# Shaping a minibinder for a GNAT acetyltransferase

The target is a GNAT family N-acetyltransferase from a Clostridiaceae bacterium. Its site is a helical surface with exposed hydrophobic side chains, bordered by acidic loops.

Target sequence: MADKSGKLDQLNFRIIDTDSDDYGQTLLIRHEILRRPLGKSIAEDDLSRENEDCILGAFYGEQLIAMATLKDSSEKDALLRYVVVDETWRRSGIGTAIILRLEEEARRRNKKSIRLMARITVVPFYENLGYSKIGEPFIPDNHSVVHVWMARDL

Starting binder, 90 residues: MLTRAERRKINLELLRLFIEAPESPERRRRFAALVRKHPDNVAWLKRVVSASAFPPDDPIERLVADAVRDLPTVEDIARVLEEGADARDR

Structure prediction before any mutation:
Amino acid sequence: MADKSGKLDQLNFRIIDTDSDDYGQTLLIRHEILRRPLGKSIAEDDLSRENEDCILGAFYGEQLIAMATLKDSSEKDALLRYVVVDETWRRSGIGTAIILRLEEEARRRNKKSIRLMARITVVPFYENLGYSKIGEPFIPDNHSVVHVWMARDL
Amino acid sequence: MLTRAERRKINLELLRLFIEAPESPERRRRFAALVRKHPDNVAWLKRVVSASAFPPDDPIERLVADAVRDLPTVEDIARVLEEGADARDR
């Protein structure tokens, strides 16, 4: 118990308001990790209603190093989007910590399931968290990377 | 005074123009006009970029200073902003 100072213990997890400076950091990390490698910009995404979403960030000091969003998809379903972890922090449990926290938020909102669209290369990560594939892999419009829908009952 | 929605819209436009590296005189003029007109939103952009794990090659302060220096008049700034607003879906 004396060694509880792992990387996760040094992080501040907090909800990010779309009117805050922290929200700007969510745009930069999503751009650099999720869009720039595909030759795209986060500015091409329709983010006009993100003020209605739960945006969770993990911060090391003032720097945002991981995030995800939870969107109400329907009365009983939630949609997990924009799961991103800075490369230098991968495999430290941060992605798991963010997803588990958003699953708890979905439960607080009386959701019965949570869904996401996963790049095929990260499917094993979500399967270890209890998610299952739905349907066949596909390539979304304007993407070059194979994806598949996944879901978990809450 | 700007509403929260108006402030967010200007913040996103500034960030869009910043990250998409405008290659046209029109985009450069639009960025400069927003920089001159909206100092609180520019302060927001500077804080966001400075705190980011993805620092730009050129300092944001230099890019902003260049934009402010290069526009000729208040009327020109207003015209550029009105032209941009008319071109976008409202």

At the start, binder helices 1 and 3 lie against the target helix carrying G24, L27 and L28, and binder F54 rests on target I29, E32 and I33. Each mutant of the binder is compared with the parent sequence, the best design up to that point. All structures and binding effects here are computed predictions, not laboratory measurements.

## Along the target's loop edges

What does R4Q/R7E do at the start of helix 1? The prediction is about level, and the parent sequence stays. Q4 gives up arginine's salt bridge to target D19, and E7 makes no lasting contact. That bridge seems dispensable, or else is offset by changes elsewhere, such as a new one from binder E61 to target R36.

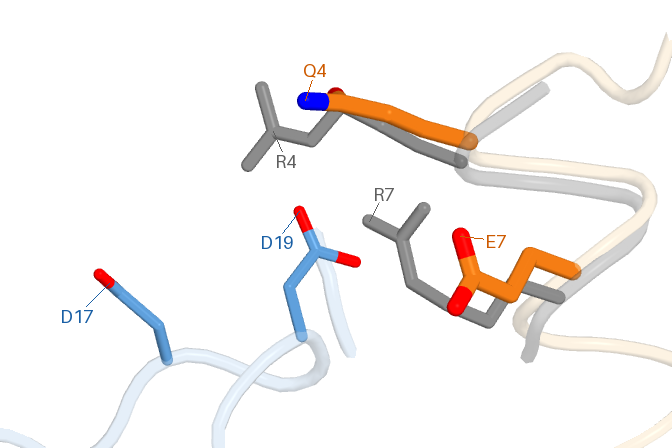
R4Q/R7E near target D17 and D19, with old side chains in gray, new ones in orange and target residues in blue. Dashes in these pictures mark polar contacts in a single prediction; the text goes by what most predictions agree on, which may be fewer bonds.

How does R7S/W44R fare? It comes out ahead in the prediction and becomes the parent sequence. Tryptophan lay against target D21 and G24, whereas R44 forms a salt bridge with D21, hydrogen-bonds to the D19 backbone and touches S20. Arginine plausibly suits this acidic patch, though S7, which has no stable target contact, may also contribute.

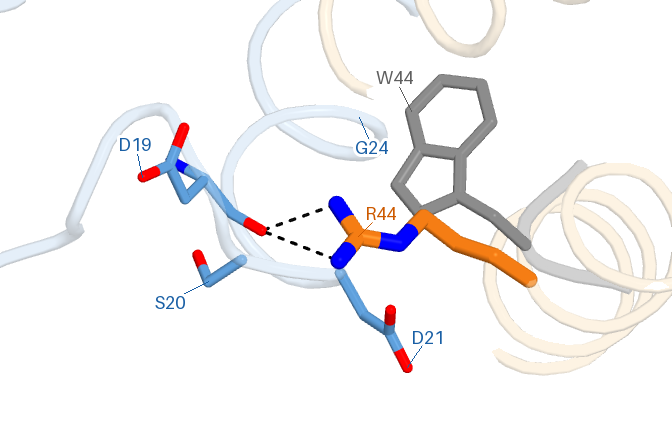
W44R with target D19, S20, D21 and G24.

Does R16K in helix 1 matter? The prediction hardly moves, so the mutation is set aside. Both long, positive side chains rest against target A43.

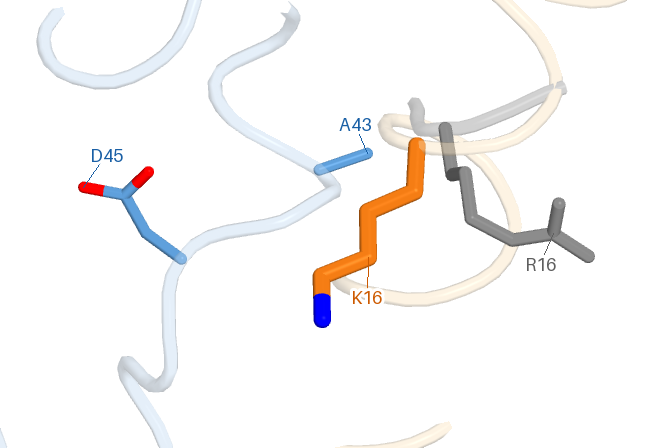
R16K with target A43 and D45.

What about R44K in helix 3? This mutant is predicted to bind more weakly, and arginine stays. Lysine keeps the salt bridge to target D21 and the hydrogen bond to the D19 backbone, while its packing shifts from S20 to D21. Such similar contacts leave the drop unexplained, but positive charge alone is evidently not enough.

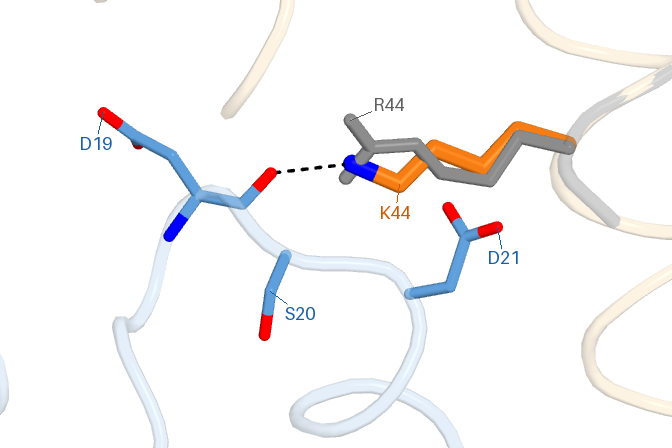
R44K with target D19, S20 and D21.

## Binder helices 1 and 2

What happens with L15M/R16K? The pair is predicted to bind more tightly, and both mutations are kept. M15 covers target G24, L27 and L28 just as leucine did, and K16 remains on A43. Since R16K alone made little difference, flexible methionine may fit this hydrophobic surface better, although the two mutations could depend on each other.

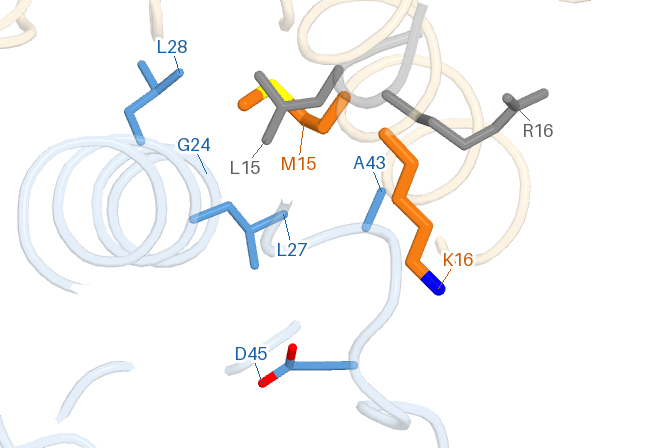
L15M/R16K with target G24, L27, L28, A43 and D45.

What does R27L do in helix 2? It comes out ahead in the prediction and joins the parent sequence. Neither side chain holds a contact with the target, so any effect is presumably indirect. Elsewhere, binder F18 now meets target L28 and binder E61 pairs with target R36, while binder E20 leaves target S41 and the like-charged E44.

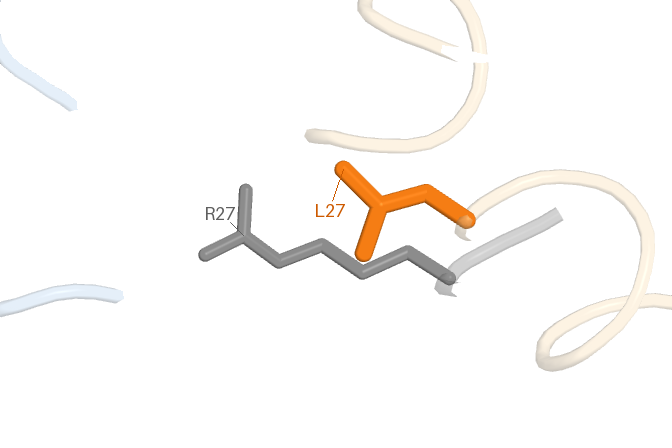
R27L, with no target residue close enough to be drawn.

## The end of helix 3

How does V48Y/A53F compare? It falls far behind in the prediction and is dropped. Y48 keeps valine's contacts with target D21 and G24 but loses Q25, and loop position 53 moves from target Q63 to L28. Aromatic rings may be too bulky here, though neither mutation is tried alone.

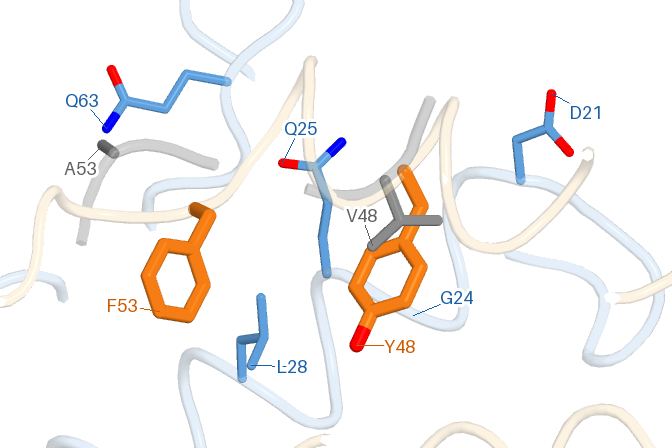
V48Y/A53F with target D21, G24, Q25, L28 and Q63.

And A51L? Predicted binding is tighter, so leucine is carried forward. Alanine only grazed target Q25, E62 and Q63. Leucine settles against Q25, and its backbone hydrogen-bonds to Q63, suggesting that the larger side chain fills spare room and steadies this end of the helix.

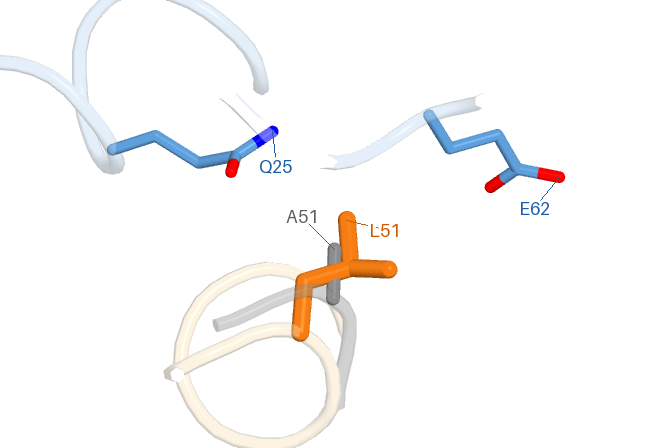
A51L with target Q25 and E62.

## Across the binder's helical face

What if K16R restores the original residue? The mutant comes out behind in the prediction, and lysine stays. Arginine still touches target A43 and even adds a hydrogen bond to the D45 backbone, but binder R44 trades its salt bridge with target D19 for a backbone hydrogen bond. Because this swap was neutral earlier, the preference probably depends on the surrounding sequence.

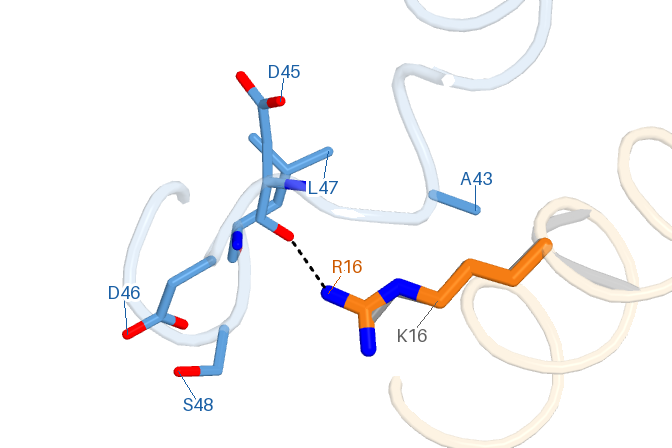
K16R with target A43, D45, D46, L47 and S48.

Where does F18W/E61M land? It is predicted to bind far more weakly and is discarded. Tryptophan only brushes target L28, which phenylalanine sat against, and neutral M61 in helix 4 cannot keep glutamate's salt bridge to target R36. Either loss, or both, could be responsible.

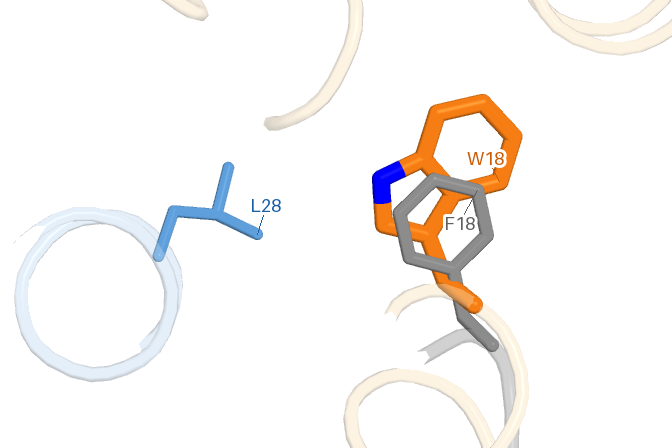
F18W with target L28.

What does R44Y bring? The prediction puts it far behind, so arginine remains. Tyrosine touches target D21 and hydrogen-bonds to the G24 backbone, but arginine's salt bridges to D19 and D21 disappear. A large neutral ring seems poorly matched to this acidic patch.

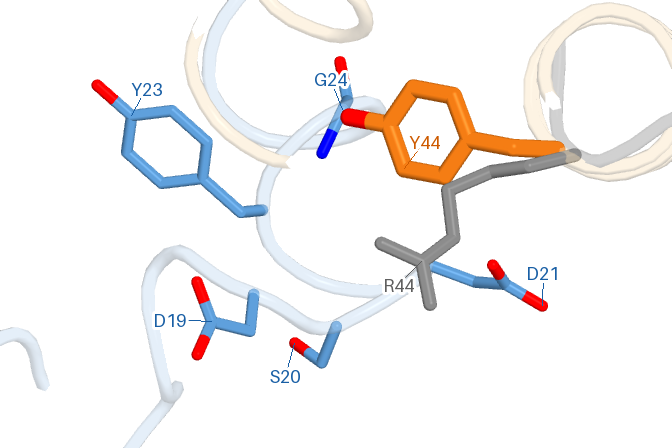
R44Y with target D19, S20, D21, Y23 and G24.

## The binder's loop and flanking positions

How does R8A/A53R turn out? It is predicted to bind more tightly and becomes the parent sequence. A8 touches target D19, as arginine did. Where A53 only skimmed target Q63, R53 lies along Q63, I65 and D86, hydrogen-bonds to Q63 and T88, and forms a salt bridge with D86. This network is the likely source of the gain, though R8A is not tested separately.

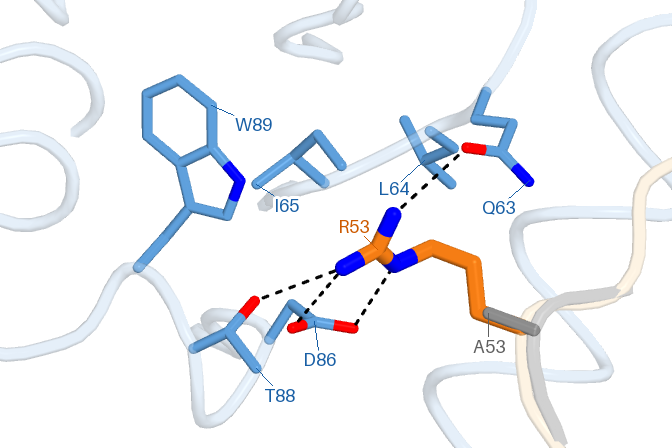
A53R with target Q63, L64, I65, D86, T88 and W89.

What follows from L51S/F54M? Predicted binding weakens, and neither mutation is kept. Serine loses leucine's packing on target Q25 and E62, along with the backbone hydrogen bond to Q63. Methionine holds none of phenylalanine's contacts with target I29, E32 and I33. Both changes remove hydrophobic bulk, so their shares cannot be separated.

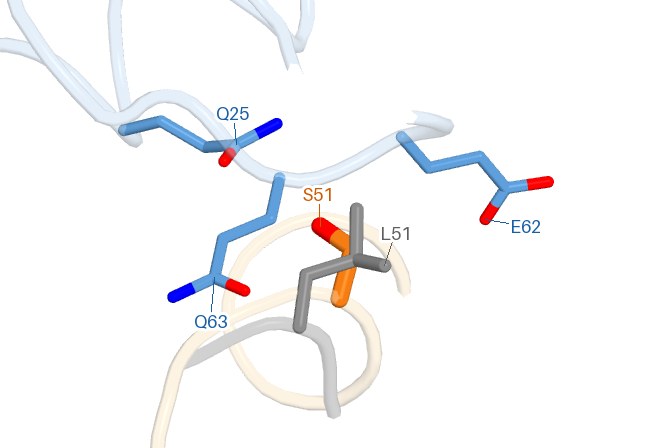
L51S with target Q25, E62 and Q63.

How about I19K/R53S? This mutant comes out far behind in the prediction and is dropped. K19 keeps target H31 but leaves L27 and L28, gaining a salt bridge to E32 at the price of sitting near positive R36. S53 retains only a hydrogen bond to target D86 in place of arginine's network. The new salt bridge apparently cannot make up for these losses.

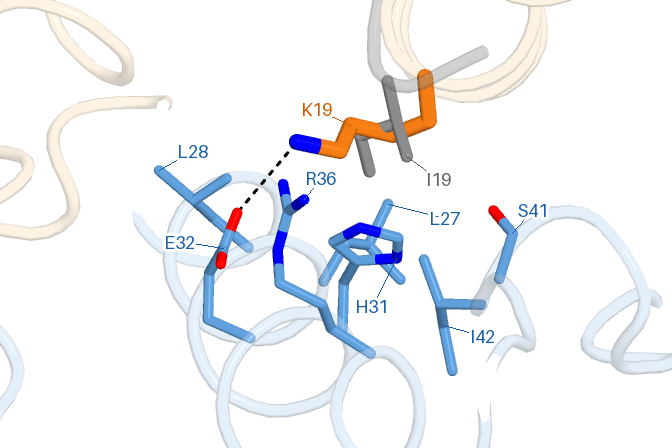
I19K with target L27, L28, H31, E32, R36, S41 and I42.

What does R44T change? The prediction is roughly unchanged, and the parent sequence keeps arginine. Threonine replaces the salt bridge to target D21 with a hydrogen bond, while binder R47 picks up a salt bridge to target D22. That neighbor may compensate, so a charge at position 44 does not appear essential.

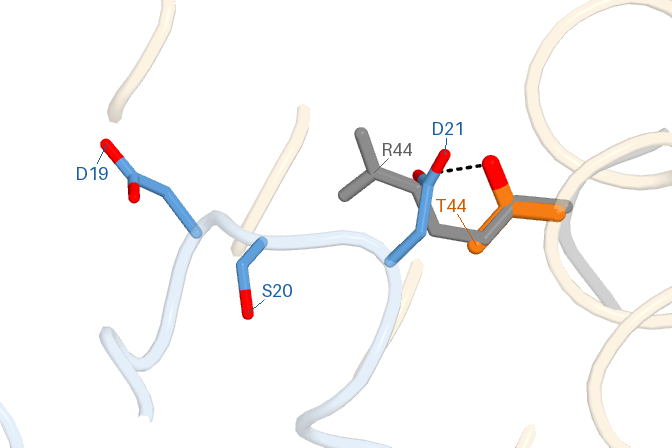
R44T with target D19, S20 and D21.

What is the effect of R4Y/I19M? The mutant is predicted to bind more weakly and is not adopted. Y4 loses the salt bridge to target D19. M19 keeps target H31 but shifts from L27 and L28 toward I42, and binder F18 also lets go of L28. Since R4Q/R7E lost the same bridge without evident cost, the disturbed hydrophobic packing is the likelier cause, though neither mutation is isolated.

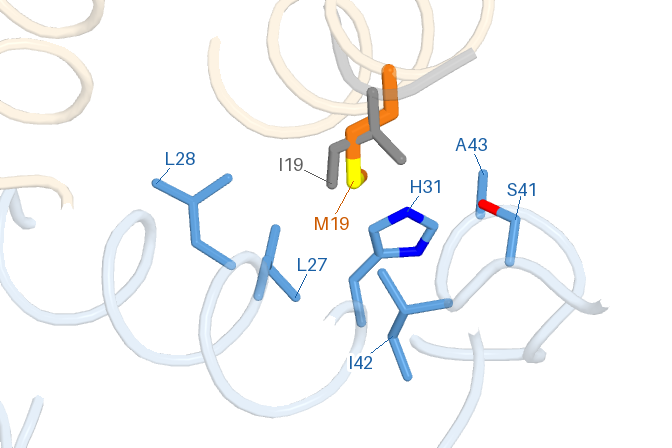
I19M with target L27, L28, H31, S41, I42 and A43.

## The resulting interface

The best design carries R7S/R8A/L15M/R16K/R27L/W44R/A51L/A53R. It comes out far ahead of the starting binder in the prediction, with a confidently modelled interface.

Final binder: MLTRAESAKINLELMKLFIEAPESPELRRRFAALVRKHPDNVARLKRVVSLSRFPPDDPIERLVADAVRDLPTVEDIARVLEEGADARDR

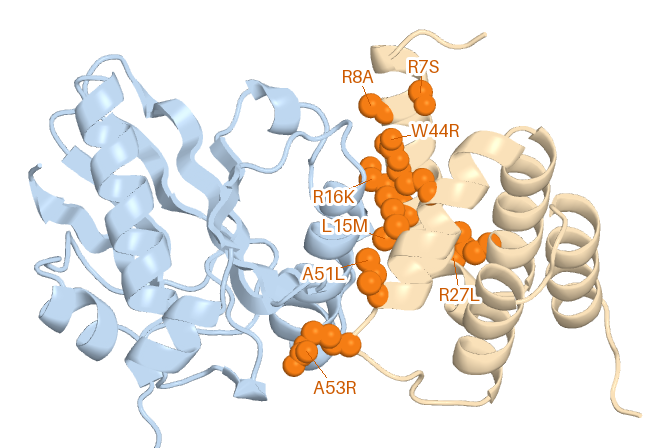
The whole final complex, with the target in pale blue, the binder in pale orange and side chains that differ from the start as orange spheres.

What does this target want from a binder? At the center, the predictions favor hydrophobic side chains of the right shape: binder M15, F18, I19 and V48 over the target surface around L27 and L28. Beside them, binder L51 sits against target Q25, and binder F54 covers target I29, E32 and I33.

At the rim, they favor well-placed polar partners. Binder R53 reaches target Q63, D86 and T88, and binder E61 pairs with target R36. Opposite target D21, position 44 takes arginine, or threonine about equally well. Lysine is preferred at binder position 16 in the later background, and leucine at 27 helps without touching the target.

The predictions argue against lysine or tyrosine at binder position 44. On the less certain evidence of paired mutations, they also disfavor larger aromatics at 18 and 48, lysine or methionine at 19, serine at 51, phenylalanine or serine at 53, and methionine at 54 or 61.